# Shaping a nanobody against a Mesorhizobium glutaredoxin

The target is a glutaredoxin, a small redox protein, from an unclassified Mesorhizobium.

Target sequence: MRKIEIYGRQGCTPCANAKKFCAEHGFNFVYRDVIEDPQARAEMLARNPKATTVPQIFIGDTLVGGYAELSGRPLNELQQMIGE

Starting nanobody: QVQLVETGGGLVQAGGSLRLSCAASGRTFSKYDMAWFRQAPGTEREFVALIDWDGGPVYADSVKGRFVISRDNDKNMAYLQMNSLKSEDTAIYYCGAIDRSSSLDFYSSKAYDYWGQGTQVTVSS

The two are predicted to dock like this:
């Protein structure tokens, strides 16, 4: 079972929405603040060197994208990516 | 294009308060993240606070707990309430707008597309 990882920051409504989305659907997730935690920032950029915005959302090793990409994907596809 | 005009600066005693306003004109104010920066003589512009398009705020450590950023999308206004002012808050305060929401480099003045003319805040003992 793969966890959802959300890299985000304060002052980011889509970051907050991504957390709400996961909570509403019962998806386990880990949230990393990339401004307050330099190691989280370094890890995010190693995983997606082209990132210029937040959130950056991963399921396991797969880059989902931002909030629009997460919330726009059918729930059954997300569940399969998580391994439920 | 967006044009930004700051008001509300002035002279205030240490411990006092001021409220800065940023009036925006042009299209689609509600799509921009808005920020305040400040610049003291001989320094670069320094990030103070940002409020995203839907009201999410973030603050520089030096102003957390003292300053409150807000916006009113119906009036095309952003605000900075500055409380418990210190002499080190003396600066020209600039309102800026960025058209790339949730940017990683929001604390850098180089990320901003539009700026106002600035308003002077002077905090005296």
């Amino acid at each position: 079972m793969r966890k959802i990882e959300i890299y985000g920051r304060q002052g980011c409504t889509p970051c907050a929405n991504a957390k709400k989305f996961c909570a509403e659907h019962g998806f386990n997730f880990v949230y990393r603040d990339v401004i307050e935690d330099p190691q989280a920032r370094a890890e995010m950029l190693a995983r997606n060197p082209k990132a210029t915005t937040v959130p950056q959302i991963f399921i396991g090793d797969t880059l989902v994208g931002g909030y629009a990409e997460l919330s726009g994907r059918p729930l059954n596809e997300l569940q399969q990516m998580i391994g439920e | 294009q967006v044009q930004l005009v700051e008001t509300g600066g002035g002279l205030v005693q240490a411990g006092g308060s001021l409220r800065l306003s940023c009036a925006a004109s042009g299209r689609t104010f509600s799509k921009y993240d808005m920020a305040w920066f400040r610049q003291a003589p001989g320094t670069e512009r320094e990030f103070v606070a940002l409020i995203d398009w839907d009201g999410g705020p973030v603050y520089a450590d030096s102003v957390k707990g003292r300053f409150v950023i807000s916006r009113d999308n119906d009036k095309n206004m952003a605000y900075l309430q500055m409380n418990s002012l210190k002499s080190e808050d003396t600066a020209i305060y600039y309102c800026g707008a960025i058209d790339r929401s949730s940017s990683l480099d929001f604390y850098s003045s180089k990320a901003y597309d539009y700026w106002g003319q600035g308003t002077q805040v002077t905090v005296s003992s």

The target's site spans R9 to P14, V34 to E36, a helical patch of R41, M44 and L45, and a loop from A51 to V54. Numbering is sequential along each chain, so nanobody positions follow no antibody scheme. All structures and binding effects here are computed estimates, and none has been measured.

Each candidate mutates the nanobody and is compared with the baseline, the best design so far, which begins as the starting sequence.

Candidate 1. Introduce D33N/L50F/D54F and what you get is a steep decline in predicted binding. Nanobody D33, in CDR1, forms a salt bridge with target R9 that neutral asparagine cannot keep. In CDR2, phenylalanines replace L50, which grazes target R9 and G11, and D54, which rests against target T13. No reliable pose emerges, so lost charge and added bulk are both only suspects.

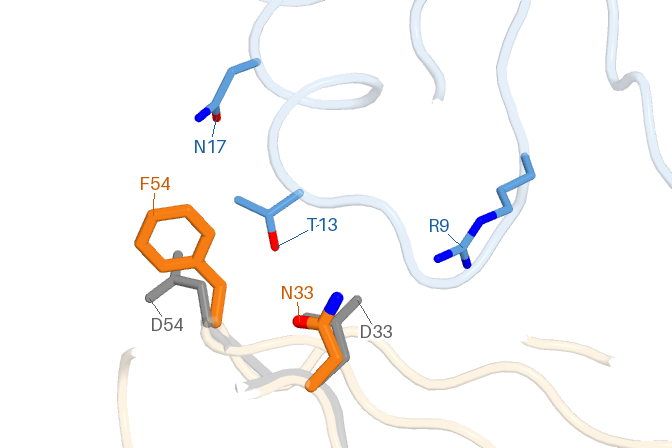
D54F and D33N overlaid on the baseline pose near target R9, T13 and N17, with old side chains gray, new ones orange and target residues blue. Each close-up shows one of several predicted models, with close polar atoms joined by dashes; some don't hold up in repeat predictions, and the text doesn't count them.

Candidate 2. S103I/L104Y is expected to weaken the complex greatly. In CDR3, S103 hydrogen-bonds to target R9 through its backbone, while L104 nestles against target M44 and A51 to V54 and makes a backbone bond with target T52. The variant's placement is uncertain, but tyrosine may be too large and polar for that niche.

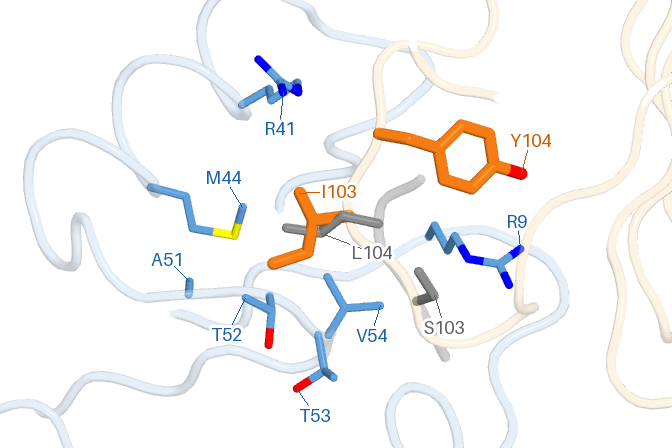
L104Y and S103I with target R9, M44 and A51 to V54.

Candidate 3. Scoring D52Q/S102V suggests much poorer binding, with no dependable pose. Nanobody D52, in CDR2, packs against target G11 and T13 and hydrogen-bonds to both the backbone and side chain of T13. Longer glutamine may overshoot these partners, and branched valine could crowd the backbone pairing of CDR3's S102 with target V54.

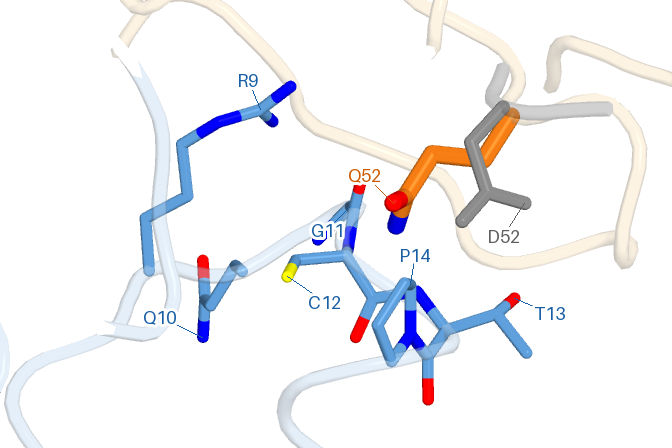
D52Q overlaid on the baseline pose beside target R9 to P14.

Candidate 4. S102F/F106W seems to diminish predicted affinity sharply. Both mutations enlarge CDR3 residues that already touch the target: S102 at V54, and F106 at R9 and I35. There may be no room for bigger rings, though the complex is too uncertain to show a clash.

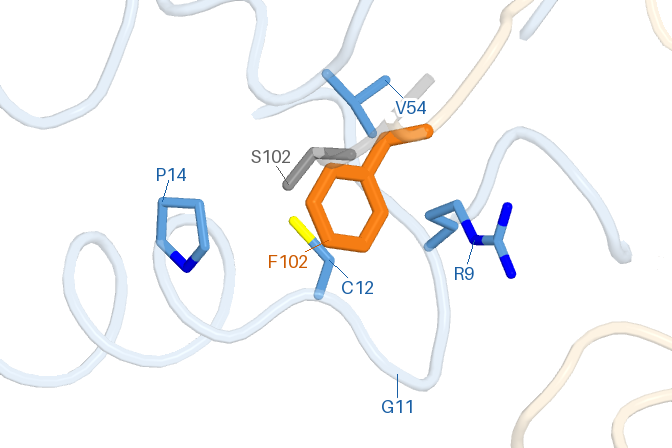
S102F near target R9, C12, P14 and V54.

Candidate 5. Introduce D33E/G56P and modelled binding falls a long way. Glutamate keeps the charge facing target R9 but extends its reach. Proline restricts the CDR2 backbone where G56 brushes target G11 and T13. Either could upset the fit, and no trustworthy pose is available to decide.

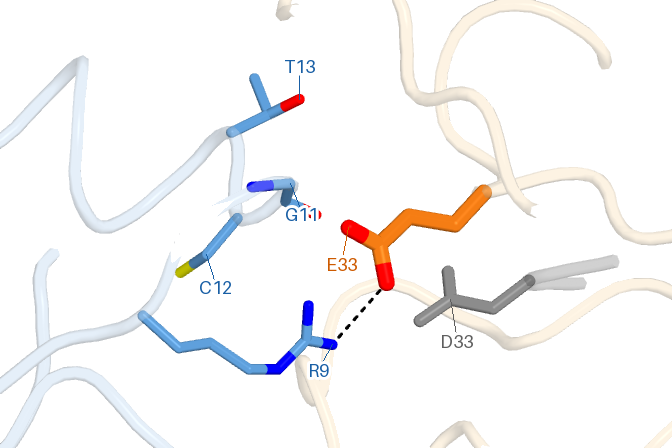
D33E near target R9 and G11 to T13.

Candidate 6. L50N/D52S is expected to leave a far weaker complex, with no settled orientation. Nanobody L50 has only glancing contacts, which makes D52 the likelier cause. Serine is shorter and uncharged, and may not reproduce the hydrogen bonds to target T13.

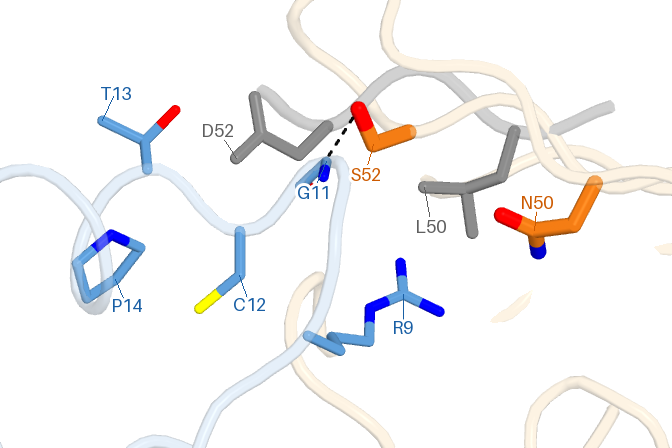
D52S and L50N beside target R9 and G11 to P14.

Candidate 7. Scoring D54S/S102L points to substantially poorer binding. Serine trims the nanobody side chain lying against target T13, while leucine adds bulk beside target V54. The geometry is unresolved, but the result fits the idea that nanobody position 102 is cramped.

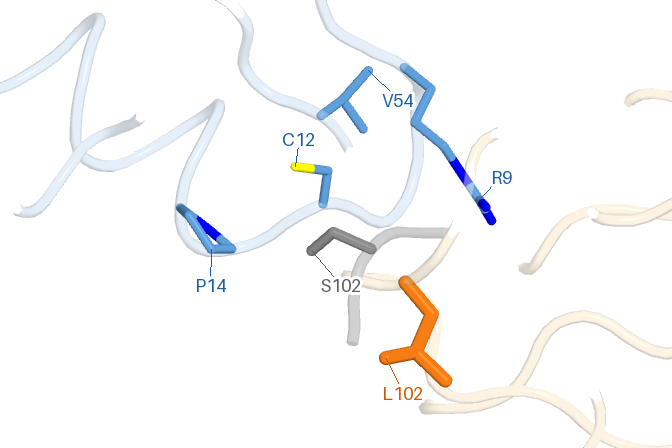
S102L with target R9, C12, P14 and V54.

Candidate 8. D52S/D54L/V58Y seems to cost a great deal of predicted affinity. CDR2 loses both aspartates next to target T13 and gains a large ring where V58 meets target Q10 and G11. With several contacts altered and no credible pose, the blame cannot be divided.

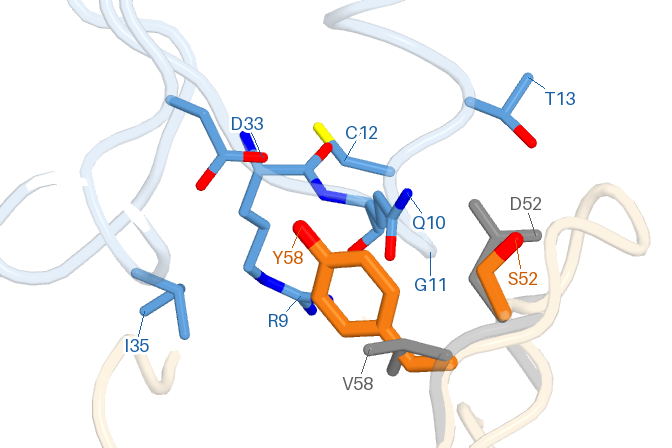
V58Y and D52S overlaid on the baseline pose near target R9 to T13 and I35.

Candidate 9. Introduce R100A/S102K/Y107I and the prediction is a major decline in binding, without a clear docking arrangement. In CDR3, R100 lies against target T53, and Y107 skims target I35 and R41. Both shrink, while lysine puts length and positive charge at position 102, perhaps unwelcome near target R9.

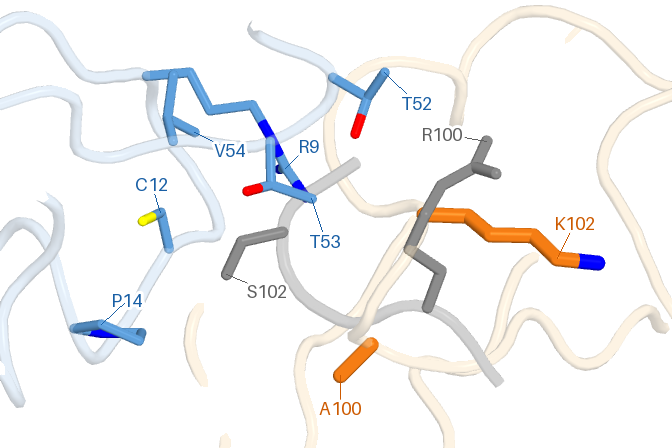
S102K and R100A overlaid on the baseline pose near target R9 and T52 to V54.

Candidate 10. D33E/D52P is expected to weaken the complex severely. The nanobody's partner for target R9 is lengthened again, and proline has no side-chain oxygens to hydrogen-bond with target T13. That loss is a plausible cause, although the variant cannot be placed reliably.

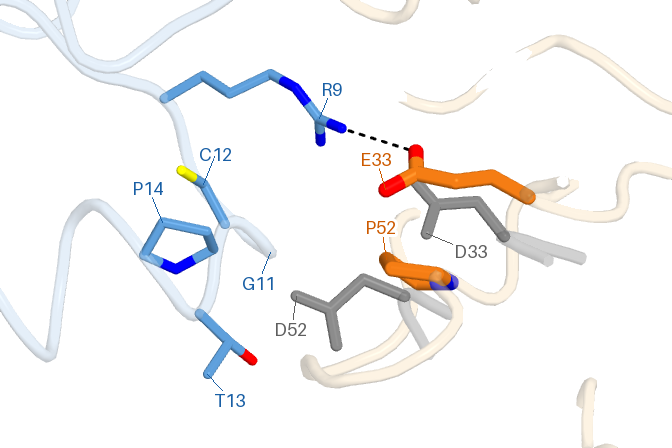
D52P and D33E with target R9 and G11 to P14.

Candidate 11. Scoring V58G/L104I suggests far poorer binding and gives no convincing pose. Glycine removes the nanobody side chain covering target Q10 and G11. Isoleucine is as hydrophobic as leucine but branches closer to the backbone, so it may fit the niche by target M44 badly.

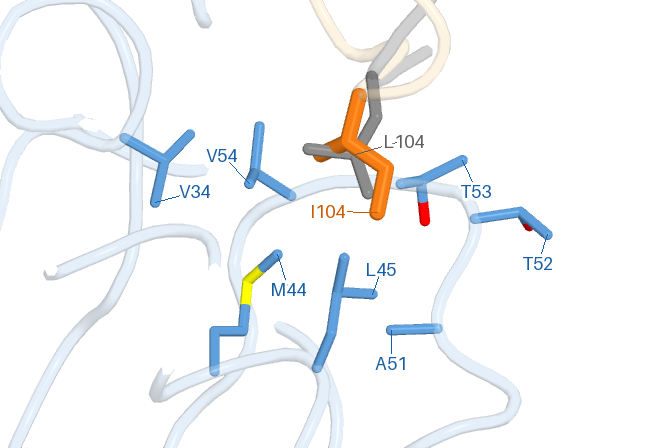
L104I among target V34, M44, L45 and A51 to V54.

Candidate 12. R100L/L104G seems to reduce computed affinity drastically. Leucine replaces the arginine against target T53, and glycine strips away the nanobody's most widely connected side chain. An emptied niche by target M44 is the natural explanation, though no firm structure confirms it.

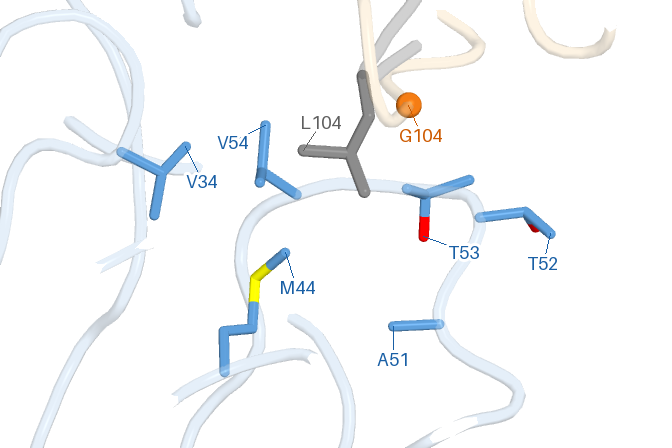
L104G with target V34, M44 and A51 to V54.

Candidate 13. Introduce S102G/S103L and what you get is an improvement in predicted binding. Nanobody G102 gives up serine's packing on target V54 but keeps the backbone pairing, and L103 retains the backbone bond to target R9. No new contact explains the gain, though glycine may let CDR3 settle more comfortably. Both mutations enter the baseline.

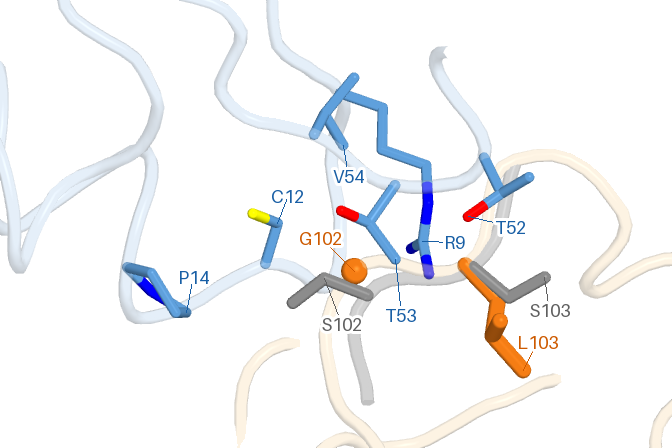
S102G and S103L near target R9 and T52 to V54.

Candidate 14. G102L/L104E is expected to weaken the new baseline's complex greatly, leaving its pose in doubt. Bulk returns beside target V54, and a carboxylate replaces the leucine packed against target M44 and T52 to V54. Burying a charge there would probably be costly.

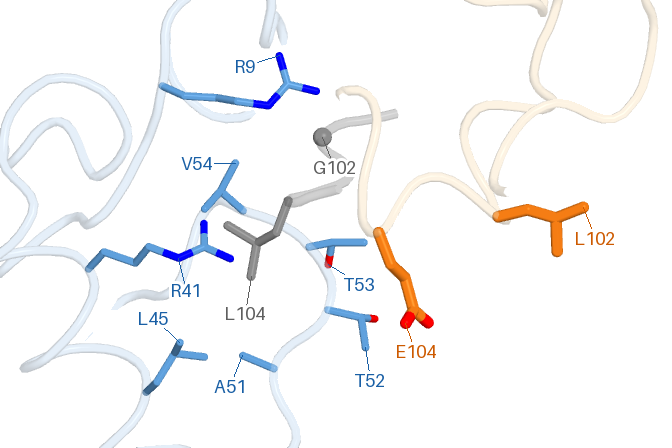
L104E and G102L overlaid on the baseline pose near target R41, L45 and A51 to V54.

Candidate 15. Scoring G102L/L104P indicates much poorer binding. Proline lacks both leucine's reach and an amide hydrogen, which could disturb the backbone pairing with target T52. No stable placement is found, and G102L, shared with the previous candidate, could account for both results.

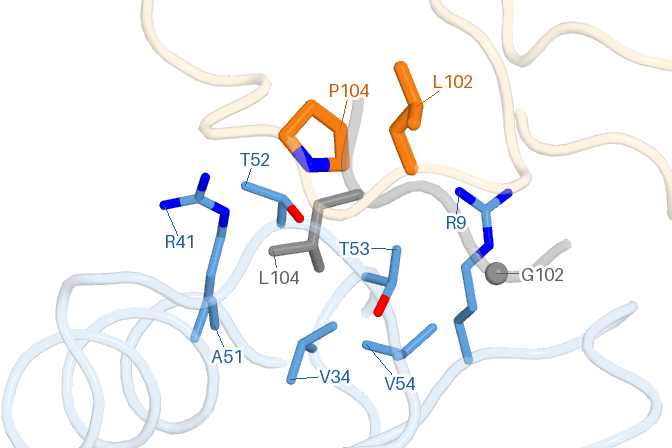
L104P and G102L with target R9, V34 and A51 to V54.

Candidate 16. M34I/V58I/L103A seems to enhance predicted affinity. Nanobody I58 keeps valine's contacts with target Q10 and G11 and also reaches hydrophobic target I35, a plausible source of the gain. A103 preserves the backbone bond to target R9, while CDR1 position 34 has no consistent target contact before or after. All three join the baseline, their separate contributions unknown.

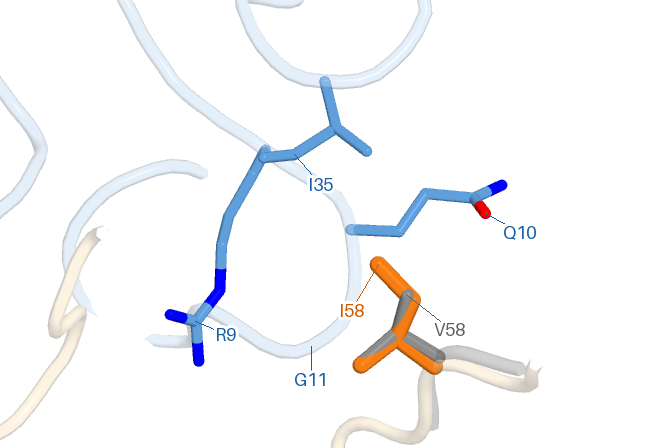
V58I with target R9, Q10, G11 and I35.

Candidate 17. Introduce D52E/D54H and modelled binding drops steeply, with no well-defined complex. Glutamate preserves the charge of nanobody D52, which hints that aspartate's exact length matters for bonding to target T13. The histidine ring at position 54, beside the same threonine, could equally be responsible.

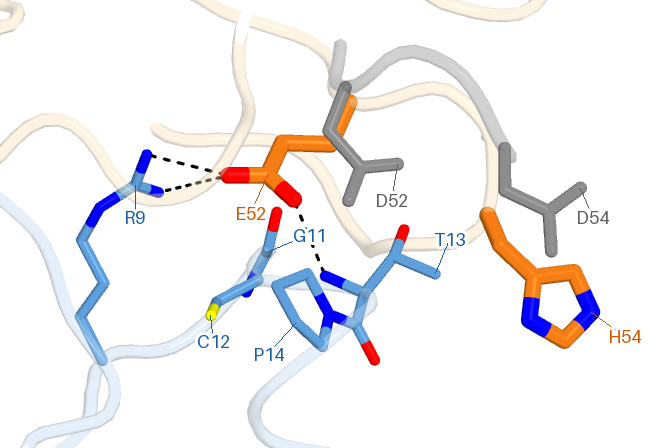
D52E and D54H beside target R9 and G11 to P14.

Candidate 18. G56A/R100L is expected to strengthen the complex. Alanine's methyl turns a passing touch into packing against target G11. Nanobody R100 only grazes target T52 and T53 in this baseline, whereas L100 packs against T53. Both mutations are kept. R100L also appeared in candidate 12, which points to L104G as the likelier problem there.

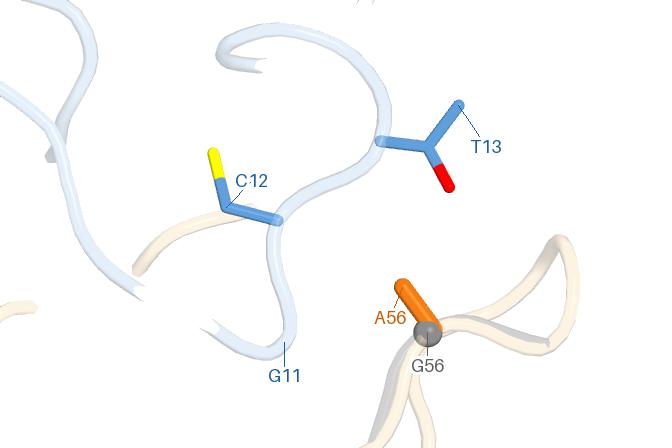
G56A next to target G11, C12 and T13.

The best design overall is candidate 18, carrying M34I/G56A/V58I/R100L/S102G/S103A. It is predicted to bind far better than the start, with a confidently modelled interface.

Final nanobody: QVQLVETGGGLVQAGGSLRLSCAASGRTFSKYDIAWFRQAPGTEREFVALIDWDGAPIYADSVKGRFVISRDNDKNMAYLQMNSLKSEDTAIYYCGAIDLSGALDFYSSKAYDYWGQGTQVTVSS

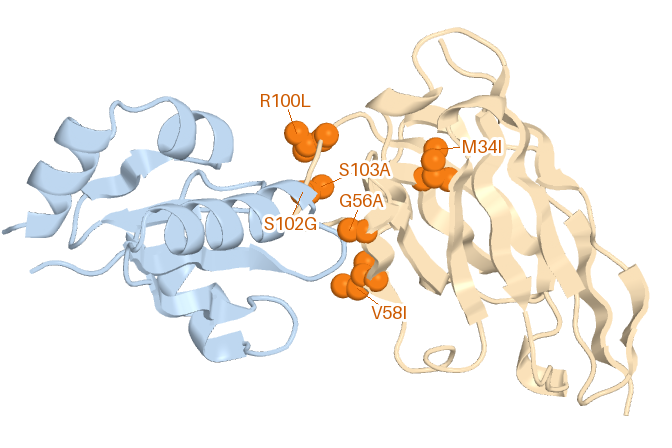
The final complex, with the target pale blue, the nanobody pale orange and side chains that differ from the start as orange spheres.

What does this target want? The predictions favor a close fit from two nanobody loops, although mutations always came in groups, so each preference is an inference. In CDR2, they favor keeping D52 to hydrogen-bond with target T13, flanked by W53 and D54, and P57 to pair backbones with target G11. Modest hydrophobic additions, alanine at 56 and isoleucine at 58, suit the surface around target Q10 and G11.

In CDR3, they favor leucine at 104 against target M44, T52 and T53, leucine at 100 against target T53, and F106 over target R9 and I35. Positions 102 and 103 bond through their backbones to target V54 and R9. Glycine suits 102, while 103 accepts serine, leucine or alanine.

The models argue against replacing nanobody D52, D54 or L104, putting anything larger than serine at 102, or introducing proline at 56. Changing nanobody D33 also accompanied large predicted losses, although its salt bridge with target R9 is not among the final design's contacts.